The target is a carrier domain-containing protein from Bacteroidota: MDILNLIYESIDEINLDLESGKQIEKREDAILFGANSNLDSMGLVNLITIVEQKIEDITGEFISIADERAMSMEYNPFSDVSSLKKHVEMLLDENKN

The starting binder was a nanobody, numbered sequentially along its chain: QVQLQESGGGLVQPGGSLRLSCAASGSLSKDFMMGWYRQPPGKQREWVATIIGEGYTIYADSVKGRFAISRDNAKNTVYLQMNDLKPEDTAVYYCNADVGGYWSWGQGTQVTVSS

In silico complex, binder last:
């Protein structure tokens, strides 16, 4: 599973609802949440839900990416694409065994 | 910049209820990820509940079904309704918010569950 591409496809879906000047760029350092992001909390929740749905479509198993570990980290893993990718990869790796 | 202040703690008997409040000041228009944590005596701080936006809520297993997190955006306030309280829920309760990718913390409010 290509997690980075999965996140980019999820961003494509979010971008359908955003004005052209406020769309999220598809690159690893793109800001997803925080003071410099074009997403509000509803946009972030939509992105989380789309990523979770795409993972479930591929694996047949629902995995919550907004979990206790994400909520306990010093840096919010939903802040940018690279951090989200690493978090999702960690969660999927744990579920293999 | 966000400043957080908890209130509503106190002494309650087992089986009782309390509602904690976390008032946020400053600019919160983009800080929609807020949560509650607690630190029991002599233990590490542990996560309790998180709310994202207006209705995406997540709970630690130890409190699921007993605690409810909610938000009043007009008052910039997050609540933790705690029902069926147990001695194990005794802790200092802290709220937090995600500010610019980093968590900002309140000062805490003491909850004591004892007969």
């Amino acid at each position: 599973m290509d997690i980075l591409n999965l996140i980019y496809e999820s961003i494509d879906e979010i971008n359908l609802d955003l004005e052209s000047g406020k769309q999220i760029e598809k690159r690893e350092d793109a800001i997803l949440f925080g003071a410099n992001s074009n997403l509000d909390s509803m946009g972030l929740v939509n992105l989380i839900t789309i990523v979770e749905q795409k993972i479930e479509d591929i694996t047949g198993e629902f995995i919550s990416i907004a979990d206790e570990r994400a909520m306990s980290m010093e840096y919010n893993p939903f802040s940018d694409v690279s951090s989200l990718k690493k978090h999702v990869e960690m969660l999927l790796d744990e579920n293999k065994n | 910049q966000v400043q957080l202040q908890e209130s509503g703690g106190g002494l309650v008997q087992p089986g009782g209820s309390l509602r904690l409040s976390c008032a946020a000041s400053g600019s919160l228009s983009k800080d929609f990820m807020m949560g509650w944590y607690r630190q029991p005596p002599g233990k590490q701080r542990e996560w309790v509940a998180t709310i994202i936006g207006e209705g995406y809520t997540i709970y630690a297993d130890s409190v699921k079904g007993r605690f409810a997190i909610s938000r009043d955006n007009a008052k910039n306030t997050v609540y933790l309704q705690m029902n069926d309280l147990k001695p194990e829920d005794t802790a200092v309760y802290y709220c937090n918010a995600d500010v610019g990718g980093y968590w900002s913390w309140g000062q805490g409010t003491q909850v004591t569950v004892s007969s």

The site combined the target's helical residues L44, V45, I48 and M71 with loops spanning F33 to D40 and M73 to D80. The nanobody's framework residues Y37 and W47 met target M71, its CDR2 rested against V45, and its CDR3 ran along M73 to N76. All structures and effects here come from a prediction model, and real binding may differ.

Mutations always refer to the binder. Each design was built on the best one so far, the baseline, and compared with it.

## Design 1: All three loops

K30→D and F32→Y in CDR1, G55→T in CDR2 and W103→F in CDR3 together scored level with the baseline and were not kept. D30 gained a backbone hydrogen bond to target S41, while Y32 and T55 made little or no contact. W103 had covered target M71, E74 and N76 and hydrogen-bonded to the M73 backbone. The smaller phenylalanine, which has no donor, only lay against M73. Gains and losses may have cancelled.

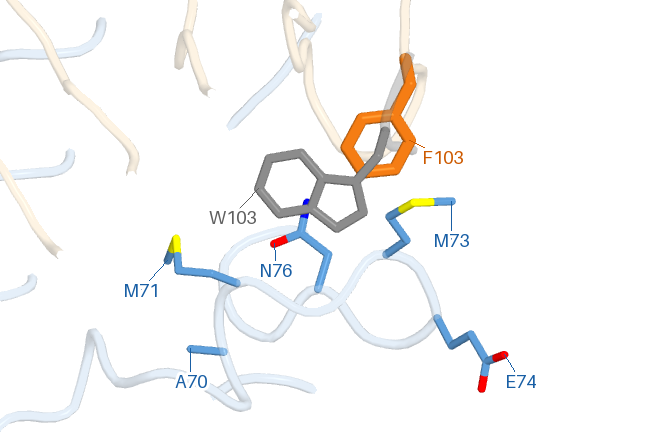
W103→F near target M71, M73, E74 and N76, with the old side chain in gray, the new one in orange and the target in blue. Each close-up shows one of several predicted models, with close polar atoms joined by dashes; the text follows the consensus of the predictions, so the two can differ.

## Design 2: The CDR3 glycines and two more

Combining F32→H in CDR1, I58→F in CDR2, and G100→Y and G101→N in CDR3 was predicted to impair binding. The model could not place this variant reliably. Binder G101 had shared a backbone hydrogen bond with target N76, and replacing neighboring glycines may have strained that loop, but no mutation was isolated.

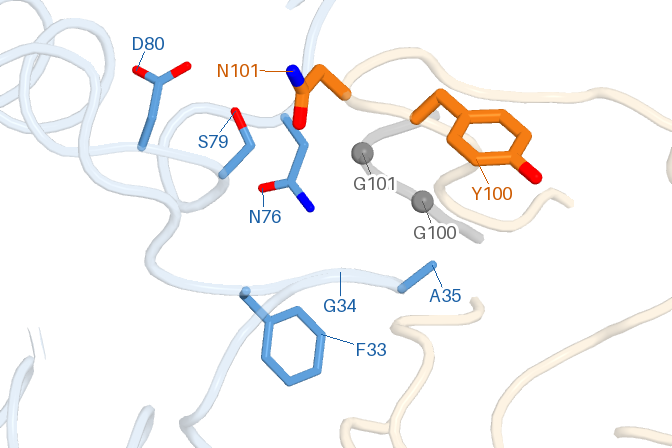
G100→Y and G101→N with target F33, N76, S79 and D80.

## Design 3: Position 32

F32→N alone, in CDR1, left predicted binding essentially unchanged and was not kept. Both side chains merely grazed target F33, so the aromatic ring apparently contributed little.

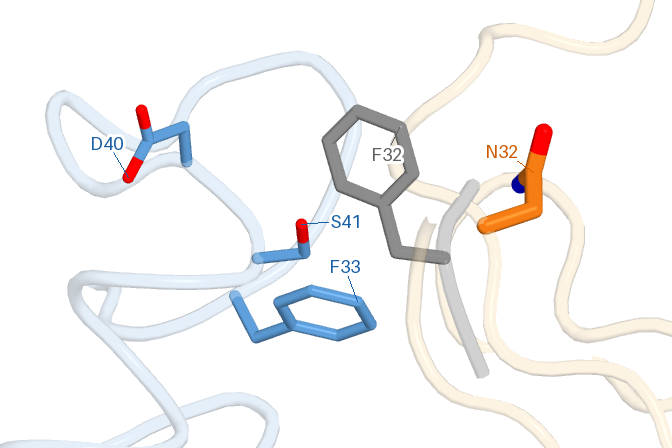
F32→N near target F33, D40 and S41.

## Design 4: Two valines, a leucine and a tyrosine

K30→L in CDR1, I52→V in CDR2, and D98→V and W103→Y in CDR3 scored far below the baseline. No dependable complex emerged. Binder D98 had hydrogen-bonded to target N76, which a valine side chain cannot do, and shortening I52 may have weakened its contact with target V45. Neither explanation was tested alone.

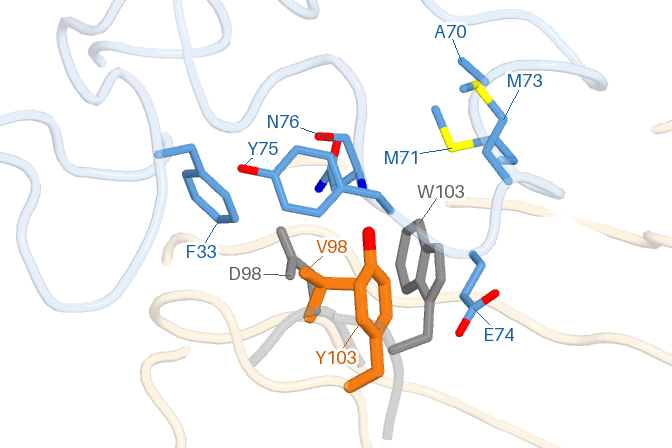
W103→Y and D98→V, laid onto the earlier pose, with target F33, M71, E74 and N76.

## Design 5: Position 50

The predicted effect of T50→F in CDR2 was negative. The threonine had sat against target M71, as had binder Y37 and W47, and with phenylalanine the binding position became uncertain. There was probably too little room for another ring around that methionine.

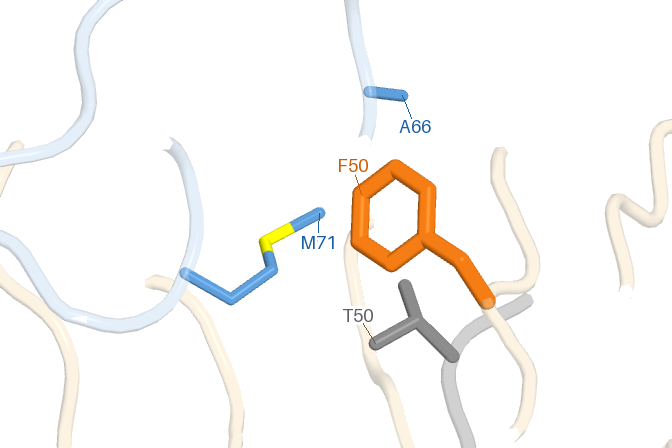
T50→F beside target A66 and M71.

## Design 6: Leucines in CDR2 and two more

A design with K30→S in CDR1, I52→L and T57→L in CDR2, and W103→F in CDR3 was inferior by the score. Its placement was unresolved. Of the original residues, only I52 and W103 had steadily touched the target, but W103→F had been tolerated in design 1, so the cause is unclear.

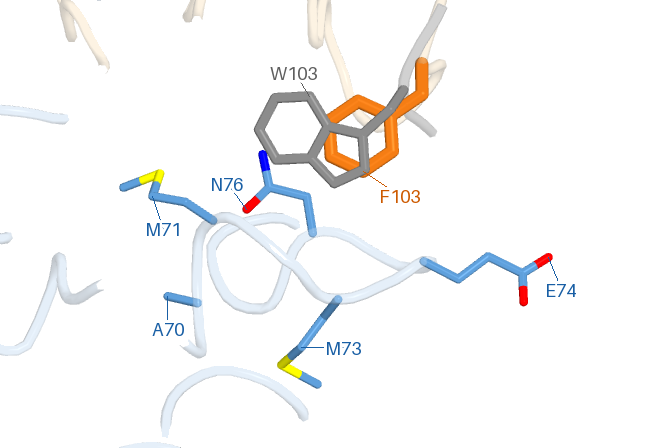
W103→F, laid onto the earlier pose, near target M71, M73, E74 and N76.

## Design 7: Positions 32, 101 and 103

F32→N in CDR1, with G101→K and W103→Y in CDR3, was predicted to improve binding, and all three entered the baseline. K101 kept the glycine's backbone bond to target N76. Its long side chain also lay along Y75 and S79, formed a salt bridge with D80 and hydrogen-bonded to S83. Y103 gave up the tryptophan's hold on target M71 and M73 and settled against E74, Y75 and N76.

Since F32→N had been neutral alone, the CDR3 pair probably supplied the gain. The new pose also brought binder D31 close to target D40, a pairing of like charges.

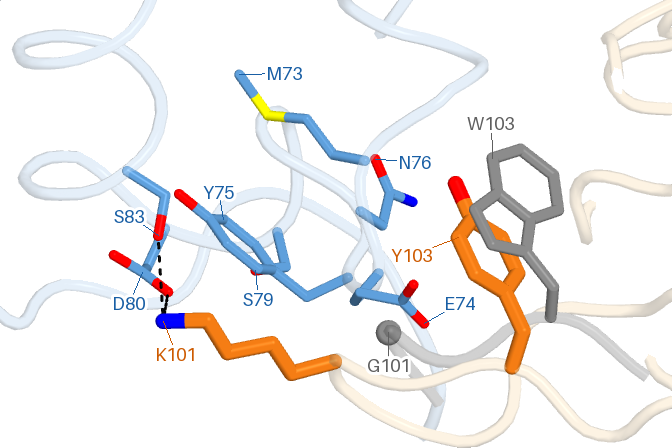
G101→K and W103→Y with target E74, Y75, N76, D80 and S83.

## Design 8: Position 31

D31→N in CDR1 scored above the baseline and was carried forward. The aspartate had hydrogen-bonded to target S41, but next to the negative D40. Asparagine is similar in size, neutral and able to donate hydrogen bonds. It bonded to the target's S37 side chain and the S37 and L39 backbones, and touched F33.

Relief of repulsion and these new bonds likely both helped. The gain came even though K101 lost its salt bridge to target D80.

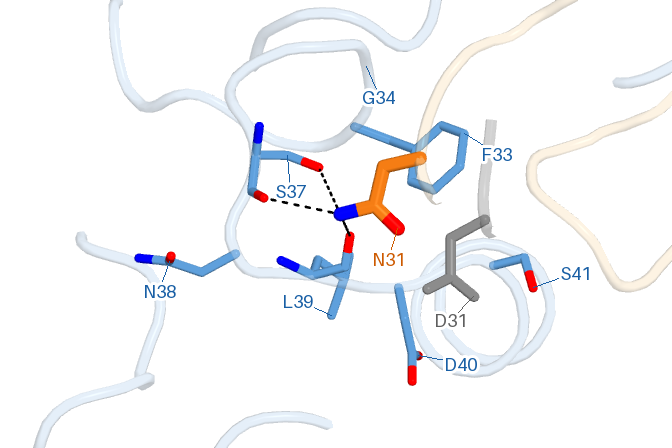
D31→N among target F33, S37, L39, D40 and S41.

## Design 9: Position 52

With I52→F in CDR2, the nanobody was predicted to bind better, and this became the baseline. The isoleucine had by then been contacting target F33. Phenylalanine kept that contact and reached L44 and F78, while binder M33 let go of both target rings. A larger aromatic side chain seems to fill this hydrophobic patch more fully.

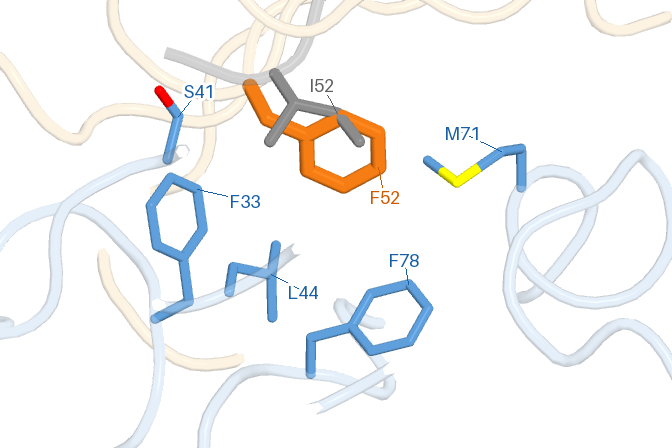
I52→F with target F33, L44, M71 and F78.

## Design 10: A charge reversal and three more

S29→Q and N32→T in CDR1, I58→M in CDR2 and K101→E in CDR3 had a strongly negative predicted effect. M58 extended the isoleucine's contact with target M71 to A66 and D67. However, Q29 touched target A35 without the serine's hydrogen bond, and T32 largely withdrew from A35.

E101 lost the lysine's backbone bond to target N76 and only brushed Y75. The lysine had been near the like-charged target K86, but glutamate may have been repelled by D80. The blame cannot be assigned to one mutation.

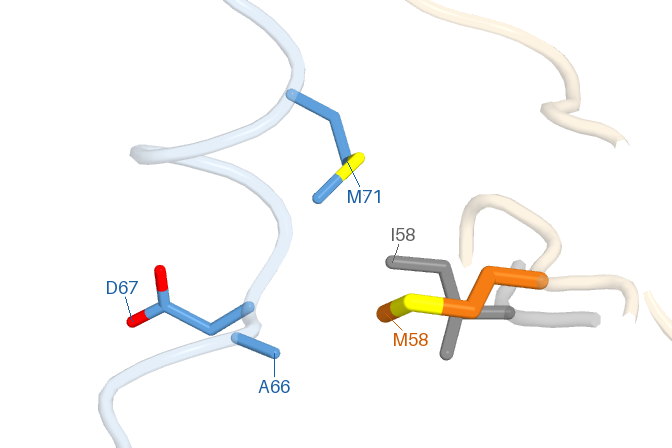
I58→M against target A66, D67 and M71.

## Design 11: Positions 29, 58, 99 and 100

Binding was predicted to be much worse with S29→T in CDR1, I58→F in CDR2, and V99→A and G100→L in CDR3. The model found no convincing arrangement. In the baseline, binder G100 had made a backbone hydrogen bond to target N76 and I58 had touched M71. Both positions had also been enlarged in design 2, so either may dislike bulk.

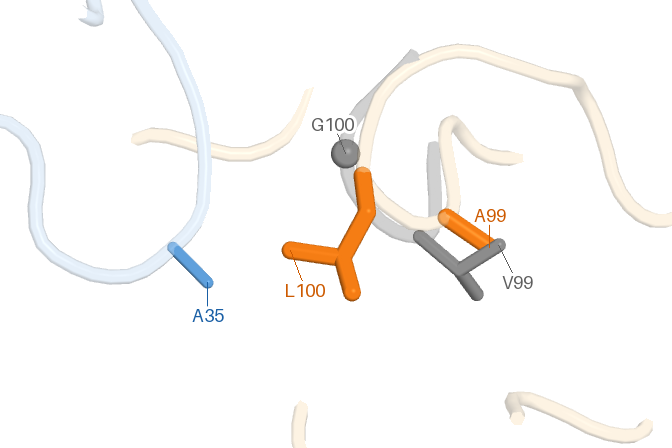
G100→L and V99→A near target A35.

## Design 12: Two tryptophans, a lysine and a serine

S29→K in CDR1, G55→S and Y56→W in CDR2, and Y102→W in CDR3 proved superior by the score, and all were retained. Y56 had rested on target V45, whereas the broader tryptophan covered L44, V45, I48 and A66. S55 added a hydrogen bond to target S41, which the glycine had only skimmed.

K29 lay against target A35 in place of the serine's hydrogen bond, and W102 kept the tyrosine's contact with Y75. The CDR2 changes are the most plausible source of the gain, though neither was tried alone.

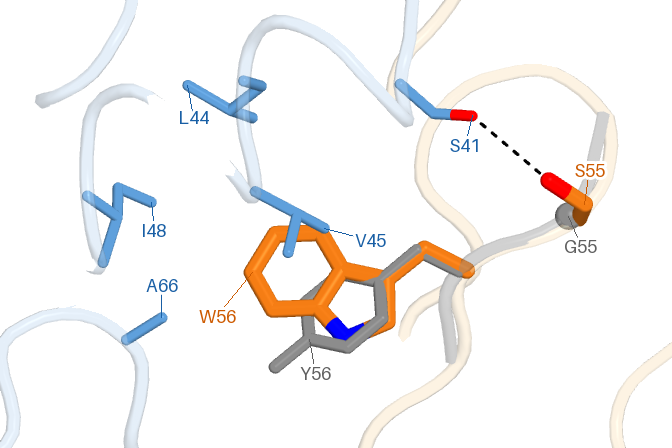
Y56→W and G55→S with target S41, L44, V45, I48 and A66.

## Design 13: Valine at 101

K101→V in CDR3 was predicted to impair binding. Like lysine, valine touched target Y75 and kept the backbone bond to N76, so the local contacts do not explain the drop. Farther away, hydrogen bonds from binder N31 to target L39 and from binder S55 to target S41 disappeared, suggesting a shifted fit.

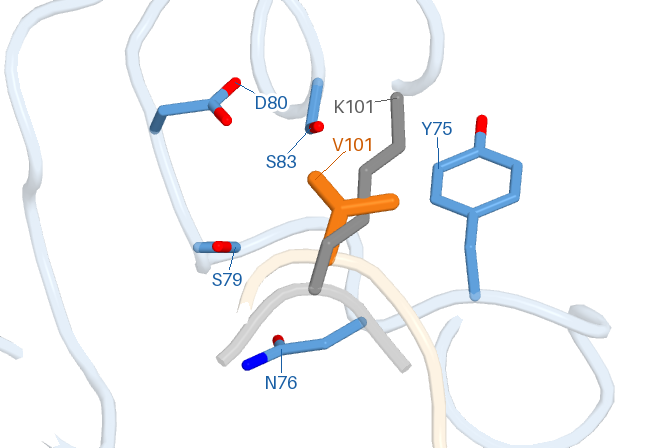
K101→V beside target Y75, N76 and D80.

## Design 14: Positions 32, 99, 100 and 103

N32→S in CDR1, together with V99→S, G100→Y and Y103→N in CDR3, fell far below the baseline in score. The complex could not be modelled with confidence. Asparagine removed the ring that had spanned target E74 to N76, and tyrosine replaced a glycine bonded to N76. Every design replacing G100 scored lower, although each carried other mutations.

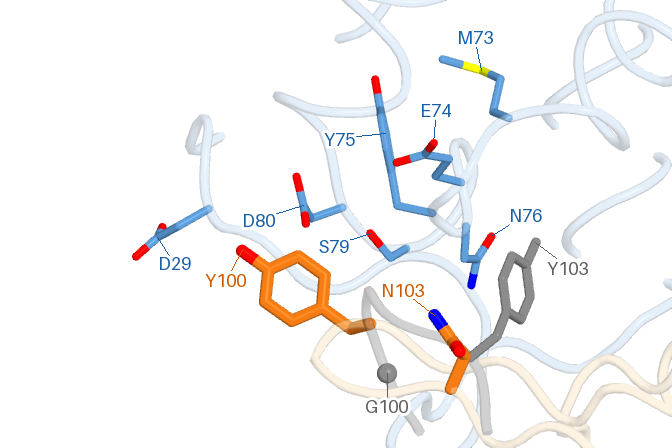
G100→Y and Y103→N, laid onto the earlier pose, with target E74, Y75, N76 and D80.

## Design 15: Glycine at 101

Reverting with K101→G in CDR3 was predicted to make binding much worse. The backbone bond to target N76 survived, but the contact with Y75 vanished, and binder N32 left target A35. Valine had kept the Y75 contact and cost less, which suggests that a side chain here helps seat the loop.

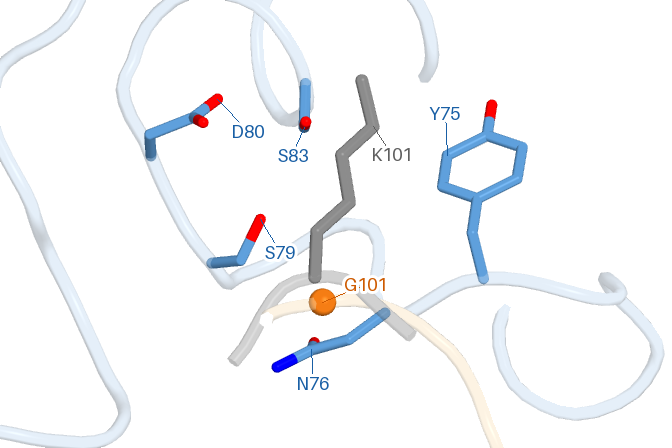
K101→G beside target Y75, N76 and D80.

## Design 16: Position 53

For G53→Y in CDR2, the predicted effect was large and negative. The glycine had lightly touched target F33, and the tyrosine gained only a glancing contact with S41. Meanwhile, binder N31 lost a hydrogen bond to target S37, and binder N32 and M33 parted from target A35 and F78. The ring probably displaced the neighboring CDR1.

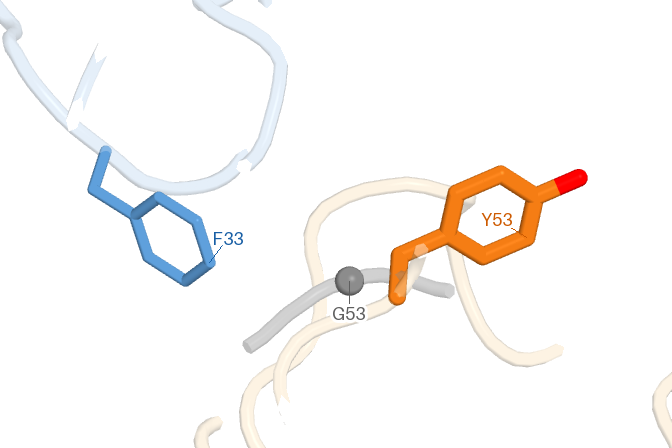
G53→Y near target F33.

## What this target wants

Design 12 was the best overall, scoring far above the start with a confidently predicted interface. It carried S29→K, D31→N, F32→N, I52→F, G55→S, Y56→W, G101→K, Y102→W and W103→Y.

Its sequence was: QVQLQESGGGLVQPGGSLRLSCAASGSLKKNNMMGWYRQPPGKQREWVATIFGESWTIYADSVKGRFAISRDNAKNTVYLQMNDLKPEDTAVYYCNADVGKWYSWGQGTQVTVSS

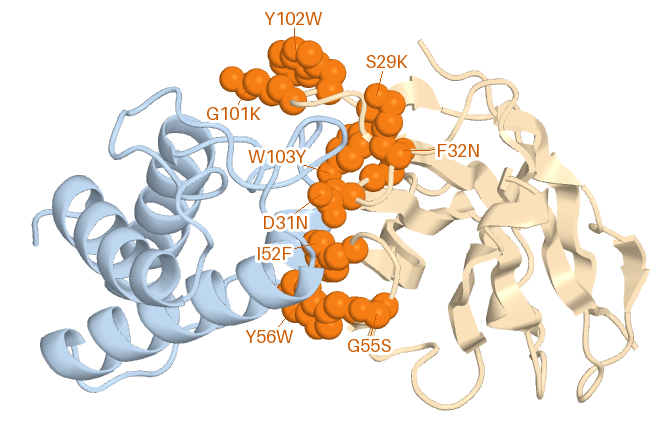
The final complex, with the target in pale blue, the binder in pale orange and side chains that differ from the start as orange spheres.

The predictions favor aromatic side chains on the target's hydrophobic face: phenylalanine at binder position 52 against F33, L44, M71 and F78, and probably tryptophan at 56 across L44, V45 and I48. Binder Y37, W47, T50 and I58 stayed in place around target M71.

At the polar edge, they favor a neutral hydrogen bond donor at binder position 31, facing target S37 and L39. In CDR3, the preferred arrangement had backbone bonds from positions 100 and 101 to target N76, with lysine at 101 and aromatics at 102 and 103 against target Y75.

The predictions argue against a negative charge beside target D40, large rings at binder positions 50 and 53, and shortening K101. Less certainly, they also disfavor enlarging binder I58 or G100.